The target is an MGMT family protein from Chloroflexota, a relative of the enzymes that repair alkylated DNA.

Target sequence: MMQEEKPETIPFFKQAIEMVKCIPAGEVTTYGQISLLLSGTVRGARAVGYALAALSEEEGKVVPWWRVVNVRGRISNSNSHHGATRQRALLEDEGIEFGPDECIDLARYGWDGPEGHF

The starting design is a helical minibinder of 94 residues: SDEEEEKQLAKLFIAMLGEVAKEADEDMRKEVMKGVGEMIEDMKGENPANLYAALILMILVIAKKHGNTELYEKLKEYLKKSDNEYAKEVLEMQ

Backbone model:
Amino acid sequence: MMQEEKPETIPFFKQAIEMVKCIPAGEVTTYGQISLLLSGTVRGARAVGYALAALSEEEGKVVPWWRVVNVRGRISNSNSHHGATRQRALLEDEGIEFGPDECIDLARYGWDGPEGHF
Amino acid sequence: SDEEEEKQLAKLFIAMLGEVAKEADEDMRKEVMKGVGEMIEDMKGENPANLYAALILMILVIAKKHGNTELYEKLKEYLKKSDNEYAKEVLEMQ
Repeated sequence: MMQEEKPETIPFFKQAIEMVKCIPAGEVTTYGQISLLLSGTVRGARAVGYALAALSEEEGKVVPWWRVVNVRGRISNSNSHHGATRQRALLEDEGIEFGPDECIDLARYGWDGPEGHF
Repeated sequence: SDEEEEKQLAKLFIAMLGEVAKEADEDMRKEVMKGVGEMIEDMKGENPANLYAALILMILVIAKKHGNTELYEKLKEYLKKSDNEYAKEVLEMQ
């Protein structure tokens, strides 16, 4: 009989999108950090990337996908679905500075997570 | 059950890979196969249903990126025929 855990859990992809909606302007997090909070491991980082890439153009206006970067603080090639140049411009408009190596200083700009739990 | 959900998703994934093999151009096929390898490696040891759902989503994202609208719509038809909850979630993201 169905003693199923799946209907009782919010699906991973929807949870990732909802978490991204919580990132404040001028702050960033990583795909791995989102995966870690949702599932206890960074192994879902690539799946988070595809969930953000799947956003429609209209959803991309209200879900701040651009505030998610890779673990080095760089814009990932996987964000090419929405445009790396566009992502950089959106981040710079929010006051984020890119270092000489195209790396965002995650200690300075890193989001503390929902309710400060990063 | 979790085992039944996993089997359903695996069959769905394999069917969708078959469509890619038959209908996609070489660039899309290469991107899909590279992504499959990477996702399997990344999520080794994780819940298999999550892996298959991620692979299914990835194929759709790649198909849309390549502008192959006919193939993209065919792939979505596999999801529409499924009762699987993960497949429904992926379809809703489209």

The site on the target includes a stretch running from Pro11 to Ile17, a loop bearing Thr41, Arg43 and Gly44, and a helix presenting Arg46, Ala47, Tyr50 and Ala51. The binder meets it mainly through helices 2, 3 and 5. All structures and binding changes here are computed predictions, not measurements. Each step makes substitutions in the running best, the top binder design so far, and is compared with it.

## Step 1: Glu46Met

Relative to the running best, here the starting design, Glu46Met strengthens the predicted association with the target. In this binder loop, glutamate packs only against the target's Arg43, whereas methionine also reaches Thr41 and Gly44. A flexible, nonpolar chain probably covers that surface more comfortably than a charged one. The binder's Glu41 also gains a backbone hydrogen bond to Arg43. Met46 is carried forward.

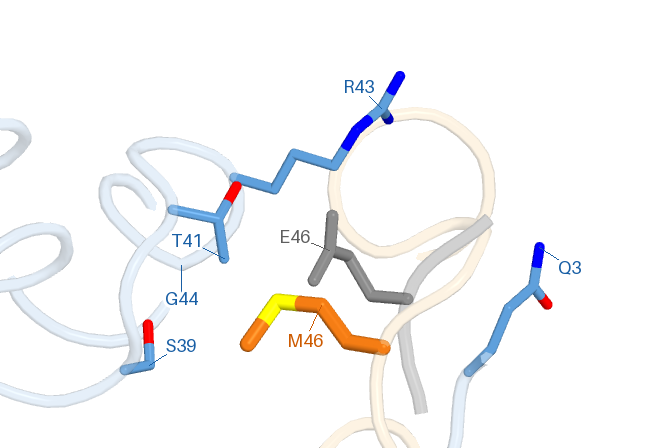
Glu46Met beside the target's Thr41, Arg43 and Gly44, with the old side chain in gray, the new one in orange and target residues in blue. The close-ups each come from a single predicted structure, whose polar contacts are dashed; a bond that most other predictions lack is treated as absent in the text.

## Step 2: Leu57Trp

With Leu57Trp in place, the binder is expected to bind far worse. Leu57, on helix 3, nestles among the target's Phe13, Tyr50 and Ala51. The tryptophan variant has no reliable modelled position on the target, so its contacts cannot be read, but a large, rigid ring probably overfills this space. Leucine stays.

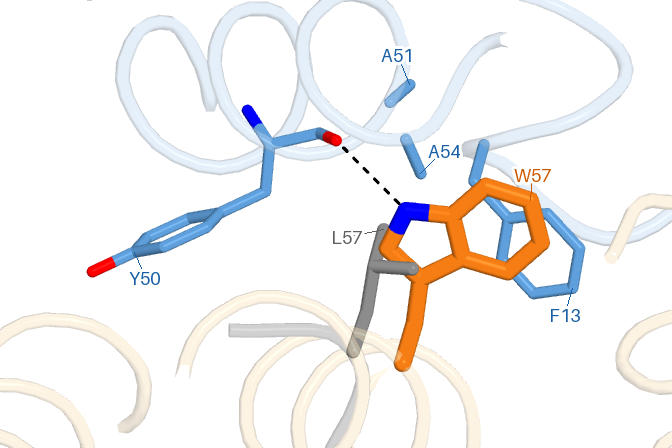
Leu57Trp with the target's Phe13, Tyr50, Ala51 and Ala54.

## Step 3: Gly45Ala

The predicted effect of Gly45Ala on binding is neutral. Neither residue makes steady contact with the target from this loop position. Next door, the binder's Met46 trades the target's Thr41 and Arg43 for Phe12, one of several shifts that bring no net benefit. Glycine is retained.

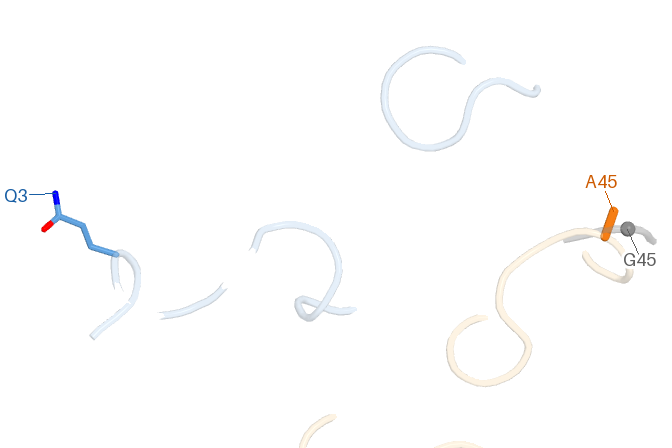
Gly45Ala near the target's Gln3.

## Step 4: Glu5Lys

Carrying Glu5Lys, the binder is predicted to bind much as before. Position 5 lies on helix 1 and has no lasting target contact with either charge, which probably explains the indifference. The binder's Tyr86 picks up packing against the target's Pro11, but the running best is unchanged.

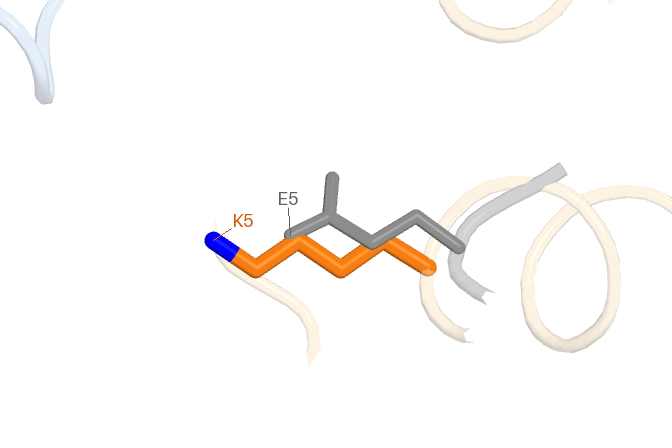
Glu5Lys, with no target residue close enough to be drawn.

## Step 5: Ser1Ala, Met39Ser and Val90Asn

For the variant combining Ser1Ala, Met39Ser and Val90Asn, predicted affinity declines sharply, and no dependable complex emerges. Ser1 has no steady target contact to lose. Met39 on helix 2, however, lies against the target's Arg46, Ala47 and Tyr50, and Val90 on helix 5 against Phe13. Making both polar plausibly strips away hydrophobic packing, though the blame cannot be apportioned. All three substitutions are dropped.

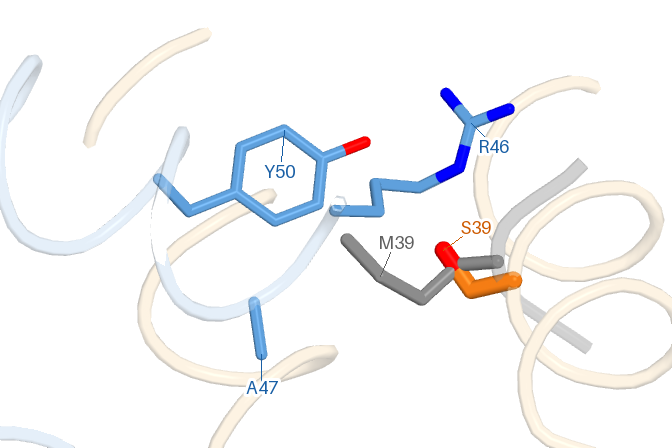
Met39Ser with the target's Arg46, Ala47 and Tyr50.

## Step 6: Glu89Phe

Relative to the running best, Glu89Phe leaves the modelled association essentially unaltered. Glu89, on helix 5, packs against the target's Pro11 and Phe13 and hydrogen-bonds to the backbone of Phe13 and Lys14. Phenylalanine keeps the packing but cannot make those bonds, suggesting that they are dispensable or offset by its larger nonpolar surface. Glutamate stays.

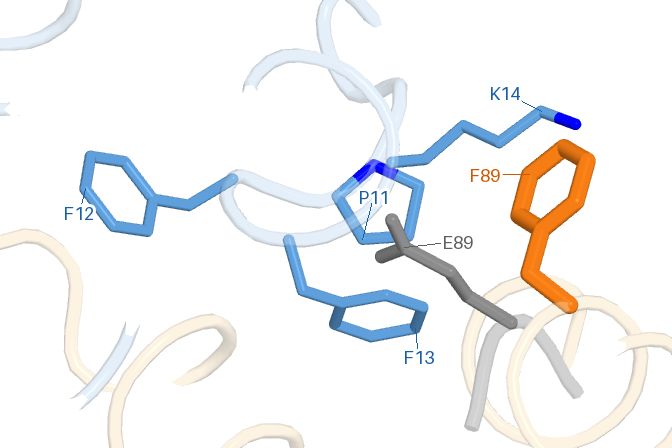
Glu89Phe with the target's Pro11, Phe12, Phe13 and Lys14.

## Step 7: Lys65Met

With Lys65Met, the binder is expected to bind about equally well. Lysine on helix 3 only grazes the target's His81, and methionine just brushes Ser78 and His81. Such glancing contact probably buries too little surface for a nonpolar side chain to pay off. The substitution is not kept.

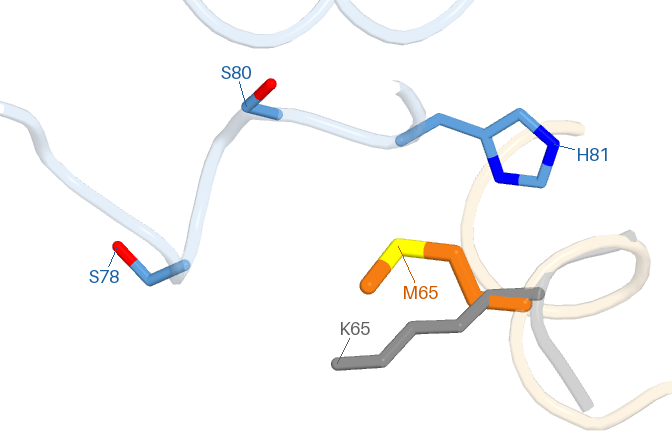
Lys65Met near the target's Ser78, Ser80 and His81.

## Step 8: Gly45Glu

For Gly45Glu, the computed call on binding is neutral. An acid near the target's Arg43 might look attractive, but glutamate finds no steady partner. Together with the alanine result, this suggests that a side chain here contributes little to the interface. Gly45 remains.

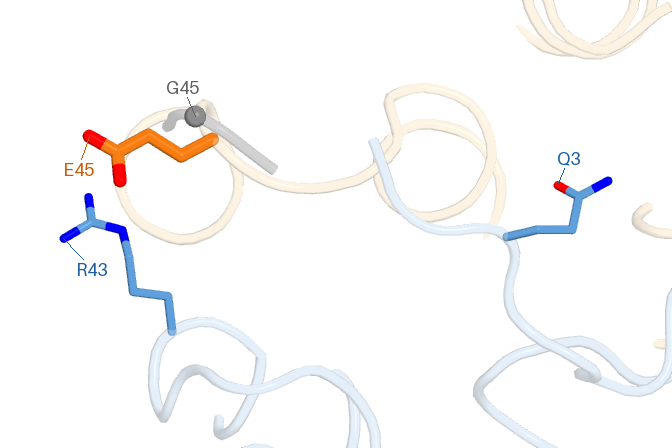
Gly45Glu near the target's Gln3 and Arg43.

## Step 9: Lys44Glu, Leu57Tyr and Met58Leu

Given Lys44Glu, Leu57Tyr and Met58Leu together, the binder is predicted to bind far less readily, and it cannot be placed on the target with confidence. In the running best, Lys44 only skims the target's Arg43, Met58 rests on Tyr50, and Leu57 sits between Phe13, Tyr50 and Ala51. Another aromatic ring at 57 is the natural suspect after step 2, but the other substitutions may contribute. None is kept.

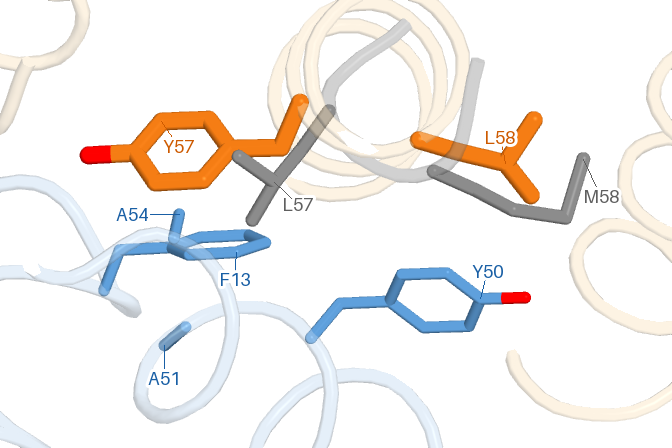
Leu57Tyr and Met58Leu with the target's Phe13, Tyr50, Ala51 and Ala54.

## Step 10: Asp42Arg

For the Asp42Arg variant, predicted affinity declines. Asp42, on helix 2, forms a salt bridge with the target's Arg46 and a hydrogen bond from its own backbone to the target's Arg43. Arginine preserves the backbone bond but loses the bridge. Placing positive charge beside two target arginines probably adds to the cost. Aspartate stays.

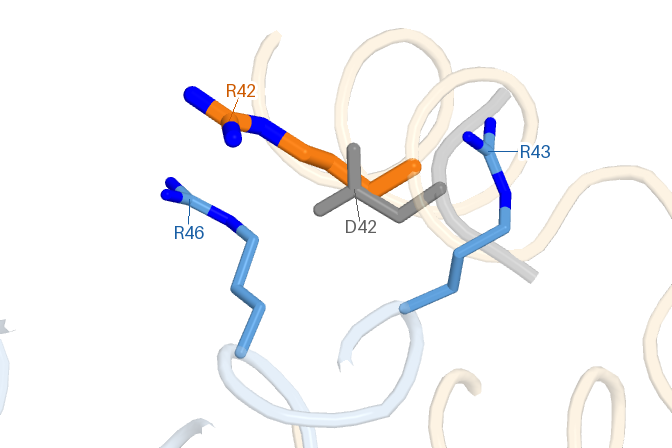
Asp42Arg with the target's Arg43 and Arg46.

## Step 11: Ala53Phe

Relative to the running best, Ala53Phe weakens the predicted association. Both side chains pack against the target's Phe13 from helix 3. With the ring present, however, the binder's Glu89 loses its packing and hydrogen bond with Phe13, and Leu57 loses the target's Tyr50. The extra bulk seems to displace neighbours, and a new backbone bond between the binder's Met93 and the target's Ser56 does not compensate. Alanine is retained.

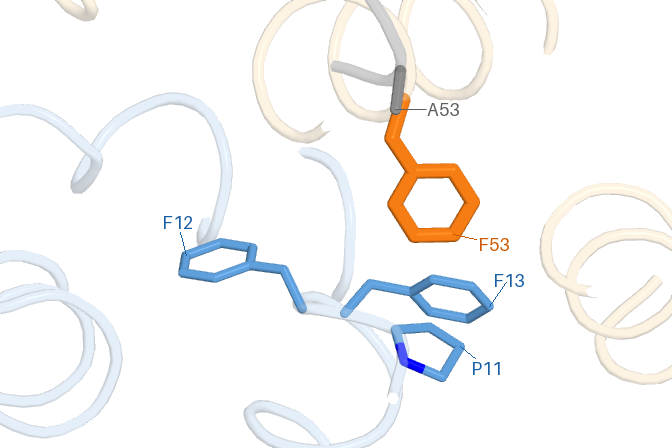
Ala53Phe with the target's Pro11, Phe12 and Phe13.

## Step 12: Glu38Lys

With Glu38Lys in place, the binder is expected to bind about the same. Glu38, on helix 2, packs against the target's Arg46 and forms a salt bridge with it. Lysine keeps the packing while bringing like charges together. The contacts do not explain why this reversal is tolerated when the one at 42 is not. Glu38 stays.

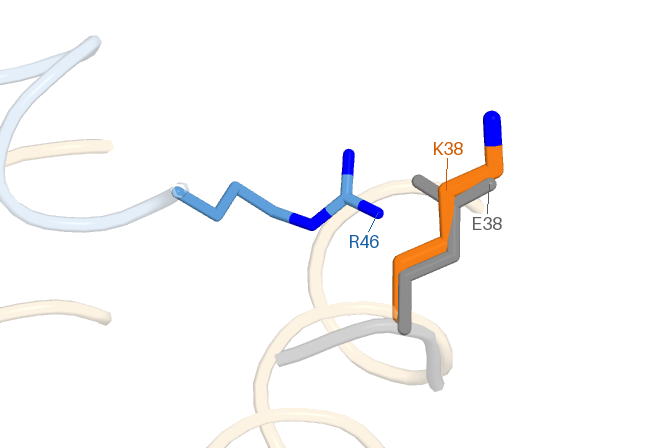
Glu38Lys beside the target's Arg46.

## Step 13: Asn50Asp

The predicted effect of Asn50Asp on binding is favorable. Asparagine on helix 3 has only slight contact with the target's Phe12, whereas aspartate packs against it and hydrogen-bonds to its backbone. The binder's Met46 reaches Phe12 too, while Glu89 swaps its bonds to the target backbone for a salt bridge with Lys14.

A carboxylate is a good acceptor for a backbone NH, which may explain the gain. Asparagine also bonds to that backbone in some neutral variants, so the bond's mere presence is probably not enough. Asp50 joins the running best.

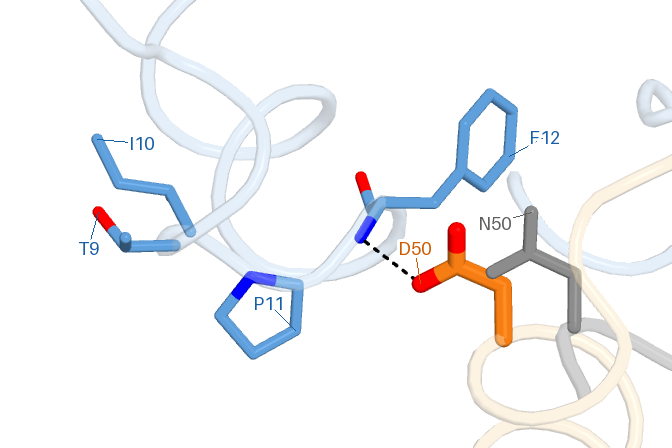
Asn50Asp with the target's Thr9, Ile10, Pro11 and Phe12.

## Step 14: Glu5Lys

With Glu5Lys now on the Asp50 background, the binder is predicted to bind as before. Again, neither side chain holds a target contact. The binder's Tyr86 gains contacts with the target's Glu8 and Ile10, and Met93 loses Ala51, without net effect. Glutamate is retained.

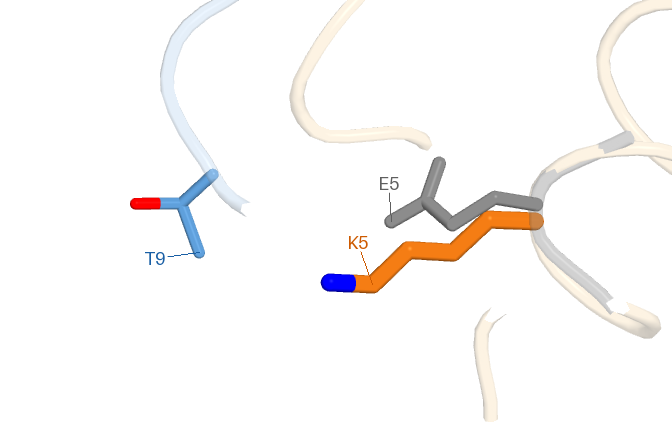
Glu5Lys near the target's Thr9.

## Step 15: Glu89Trp

For the Glu89Trp variant, predicted affinity holds steady. Tryptophan maintains the packing against the target's Pro11 and Phe13 and replaces the salt bridge to Lys14 with packing. As with phenylalanine, the position appears to have room for a ring without needing one. Glu89 remains.

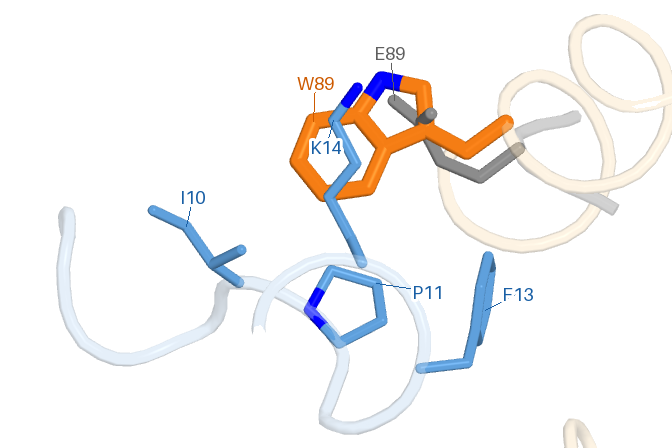
Glu89Trp with the target's Ile10, Pro11, Phe13 and Lys14.

## Step 16: Glu38Leu

Relative to the running best, Glu38Leu makes no appreciable difference to the modelled association. Leucine still lies against the target's Arg46 but forms no salt bridge. Acidic, basic and nonpolar residues have now fared alike here, suggesting that this bridge adds little. The running best keeps glutamate.

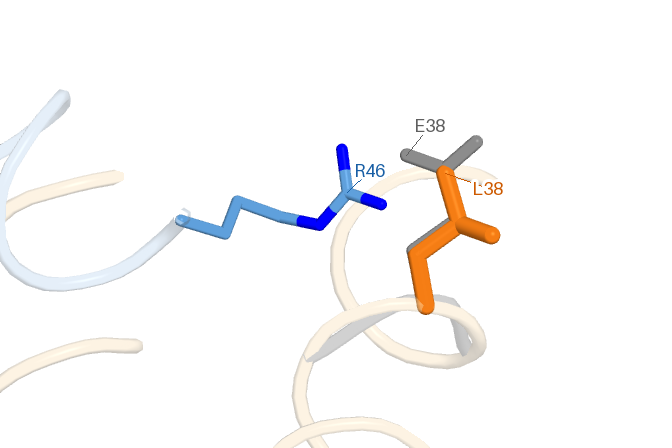
Glu38Leu beside the target's Arg46.

## Step 17: Met43Tyr, Glu89Asp and Val90Thr

With Met43Tyr, Glu89Asp and Val90Thr in place, the binder is expected to bind much worse. Tyrosine on helix 2 keeps methionine's contact with the target's Ala47. Asp89 retains the bridge to Lys14 but no longer packs on Pro11, and Thr90 only grazes Phe13. The binder's Met39 and Met46 also shed contacts. Poorer nonpolar coverage is a plausible cause, but no single substitution can be held responsible. All are discarded.

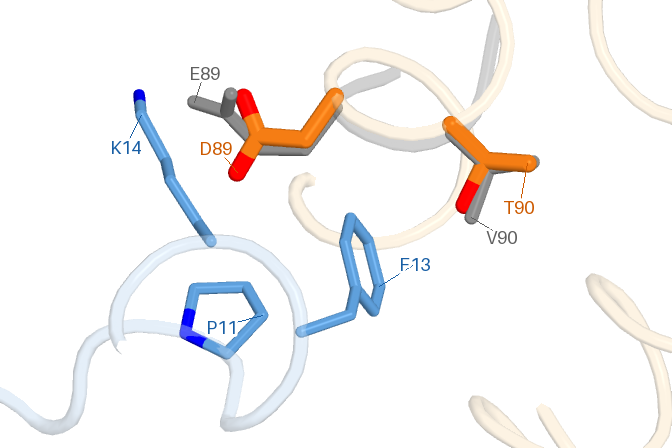
Glu89Asp and Val90Thr with the target's Pro11, Phe13 and Lys14.

## Step 18: Glu41Asp, Asp50Asn and Val90Tyr

For Glu41Asp, Asp50Asn and Val90Tyr together, the computed call on binding is strongly unfavorable. Position 41 keeps its backbone bond to the target's Arg43. Asn50 gives up the hydrogen bond and close packing with Phe12, and Tyr90 loses valine's contact with Phe13. Undoing step 13 probably accounts for part of the drop, and a poorly fitting ring at 90 may add to it. The running best stands.

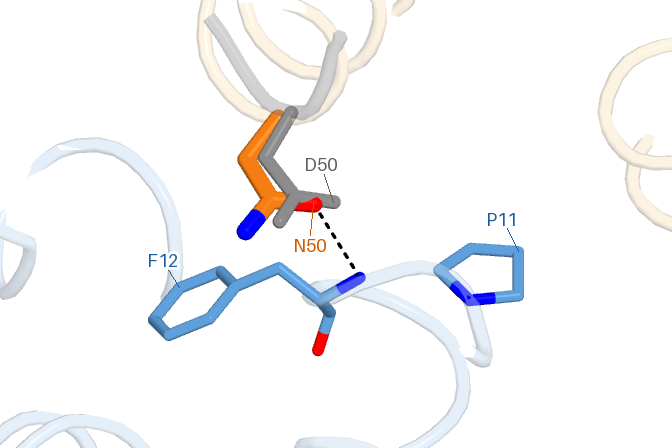
Asp50Asn with the target's Pro11 and Phe12.

## Step 19: Tyr86Ile, Val90Ile and Met93Ile

Carrying Tyr86Ile, Val90Ile and Met93Ile, all on helix 5, the binder is predicted to bind more readily. Ile86 keeps contact with the target's Pro11, and Ile90 with Phe13. Ile93 retains Phe13 and Ile17, exchanges the target's Ala51 and Ala54 for Leu55, and gains a backbone-to-backbone hydrogen bond with Ser56. The binder's Ala53 and Glu89 lose Phe13, and the bridge to Lys14 disappears.

Branched, nonpolar side chains may seat this helix more snugly, although the credit belongs to the set. All three are carried forward.

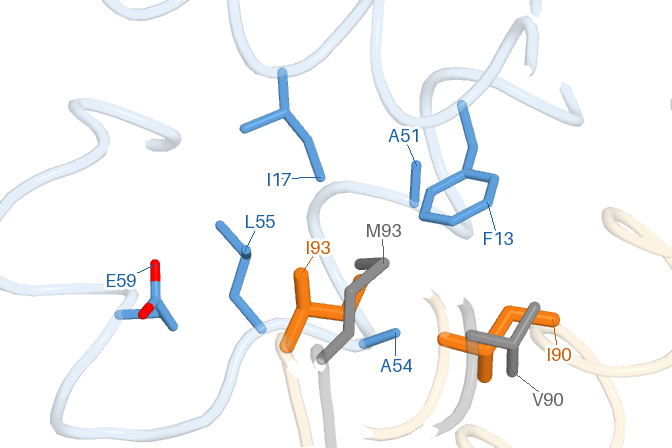
Met93Ile and Val90Ile with the target's Phe13, Ile17, Ala51, Ala54 and Leu55.

## What this target wants from a binder

The best design overall combines Glu46Met, Asn50Asp, Tyr86Ile, Val90Ile and Met93Ile. Its interface is modelled with confidence, and it is predicted to bind far better than the start.

Final sequence: SDEEEEKQLAKLFIAMLGEVAKEADEDMRKEVMKGVGEMIEDMKGMNPADLYAALILMILVIAKKHGNTELYEKLKEYLKKSDNEIAKEILEIQ

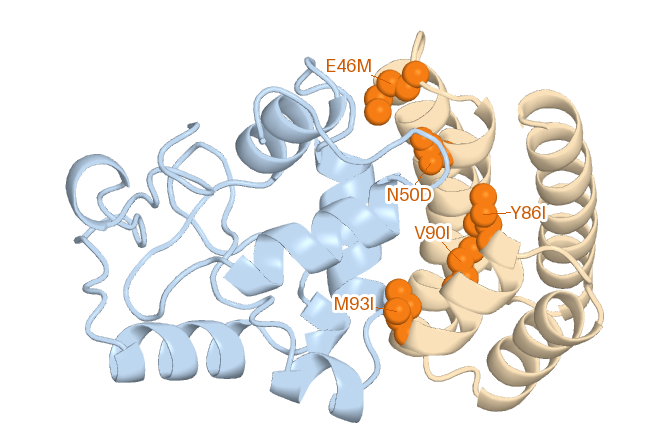
The final complex, with the target in pale blue, the binder in pale orange and side chains that differ from the start as orange spheres.

The predictions favor aliphatic side chains around the target's Phe13: leucine at binder position 57 and isoleucines at 90 and 93, with Ile86 covering the neighbouring Pro11. The binder's Met39 and Met58 pack against the target's Tyr50, though neither was changed alone. Methionine at binder position 46 suits the target's loop from Thr41 to Gly44. Two binder aspartates supply the favored polar contacts, Asp42 facing the target's Arg46 and Asp50 meeting the backbone of Phe12.

The predictions disfavor aromatic bulk at binder positions 53 and 57 and positive charge at 42. Polar or aromatic residues at 90 also look risky, although they appear only in combinations. Positions 5, 38, 45, 65 and 89 tolerate the single substitutions tried, so even a salt bridge at 38 or 89 appears to matter less than a close nonpolar fit around the target's Phe13.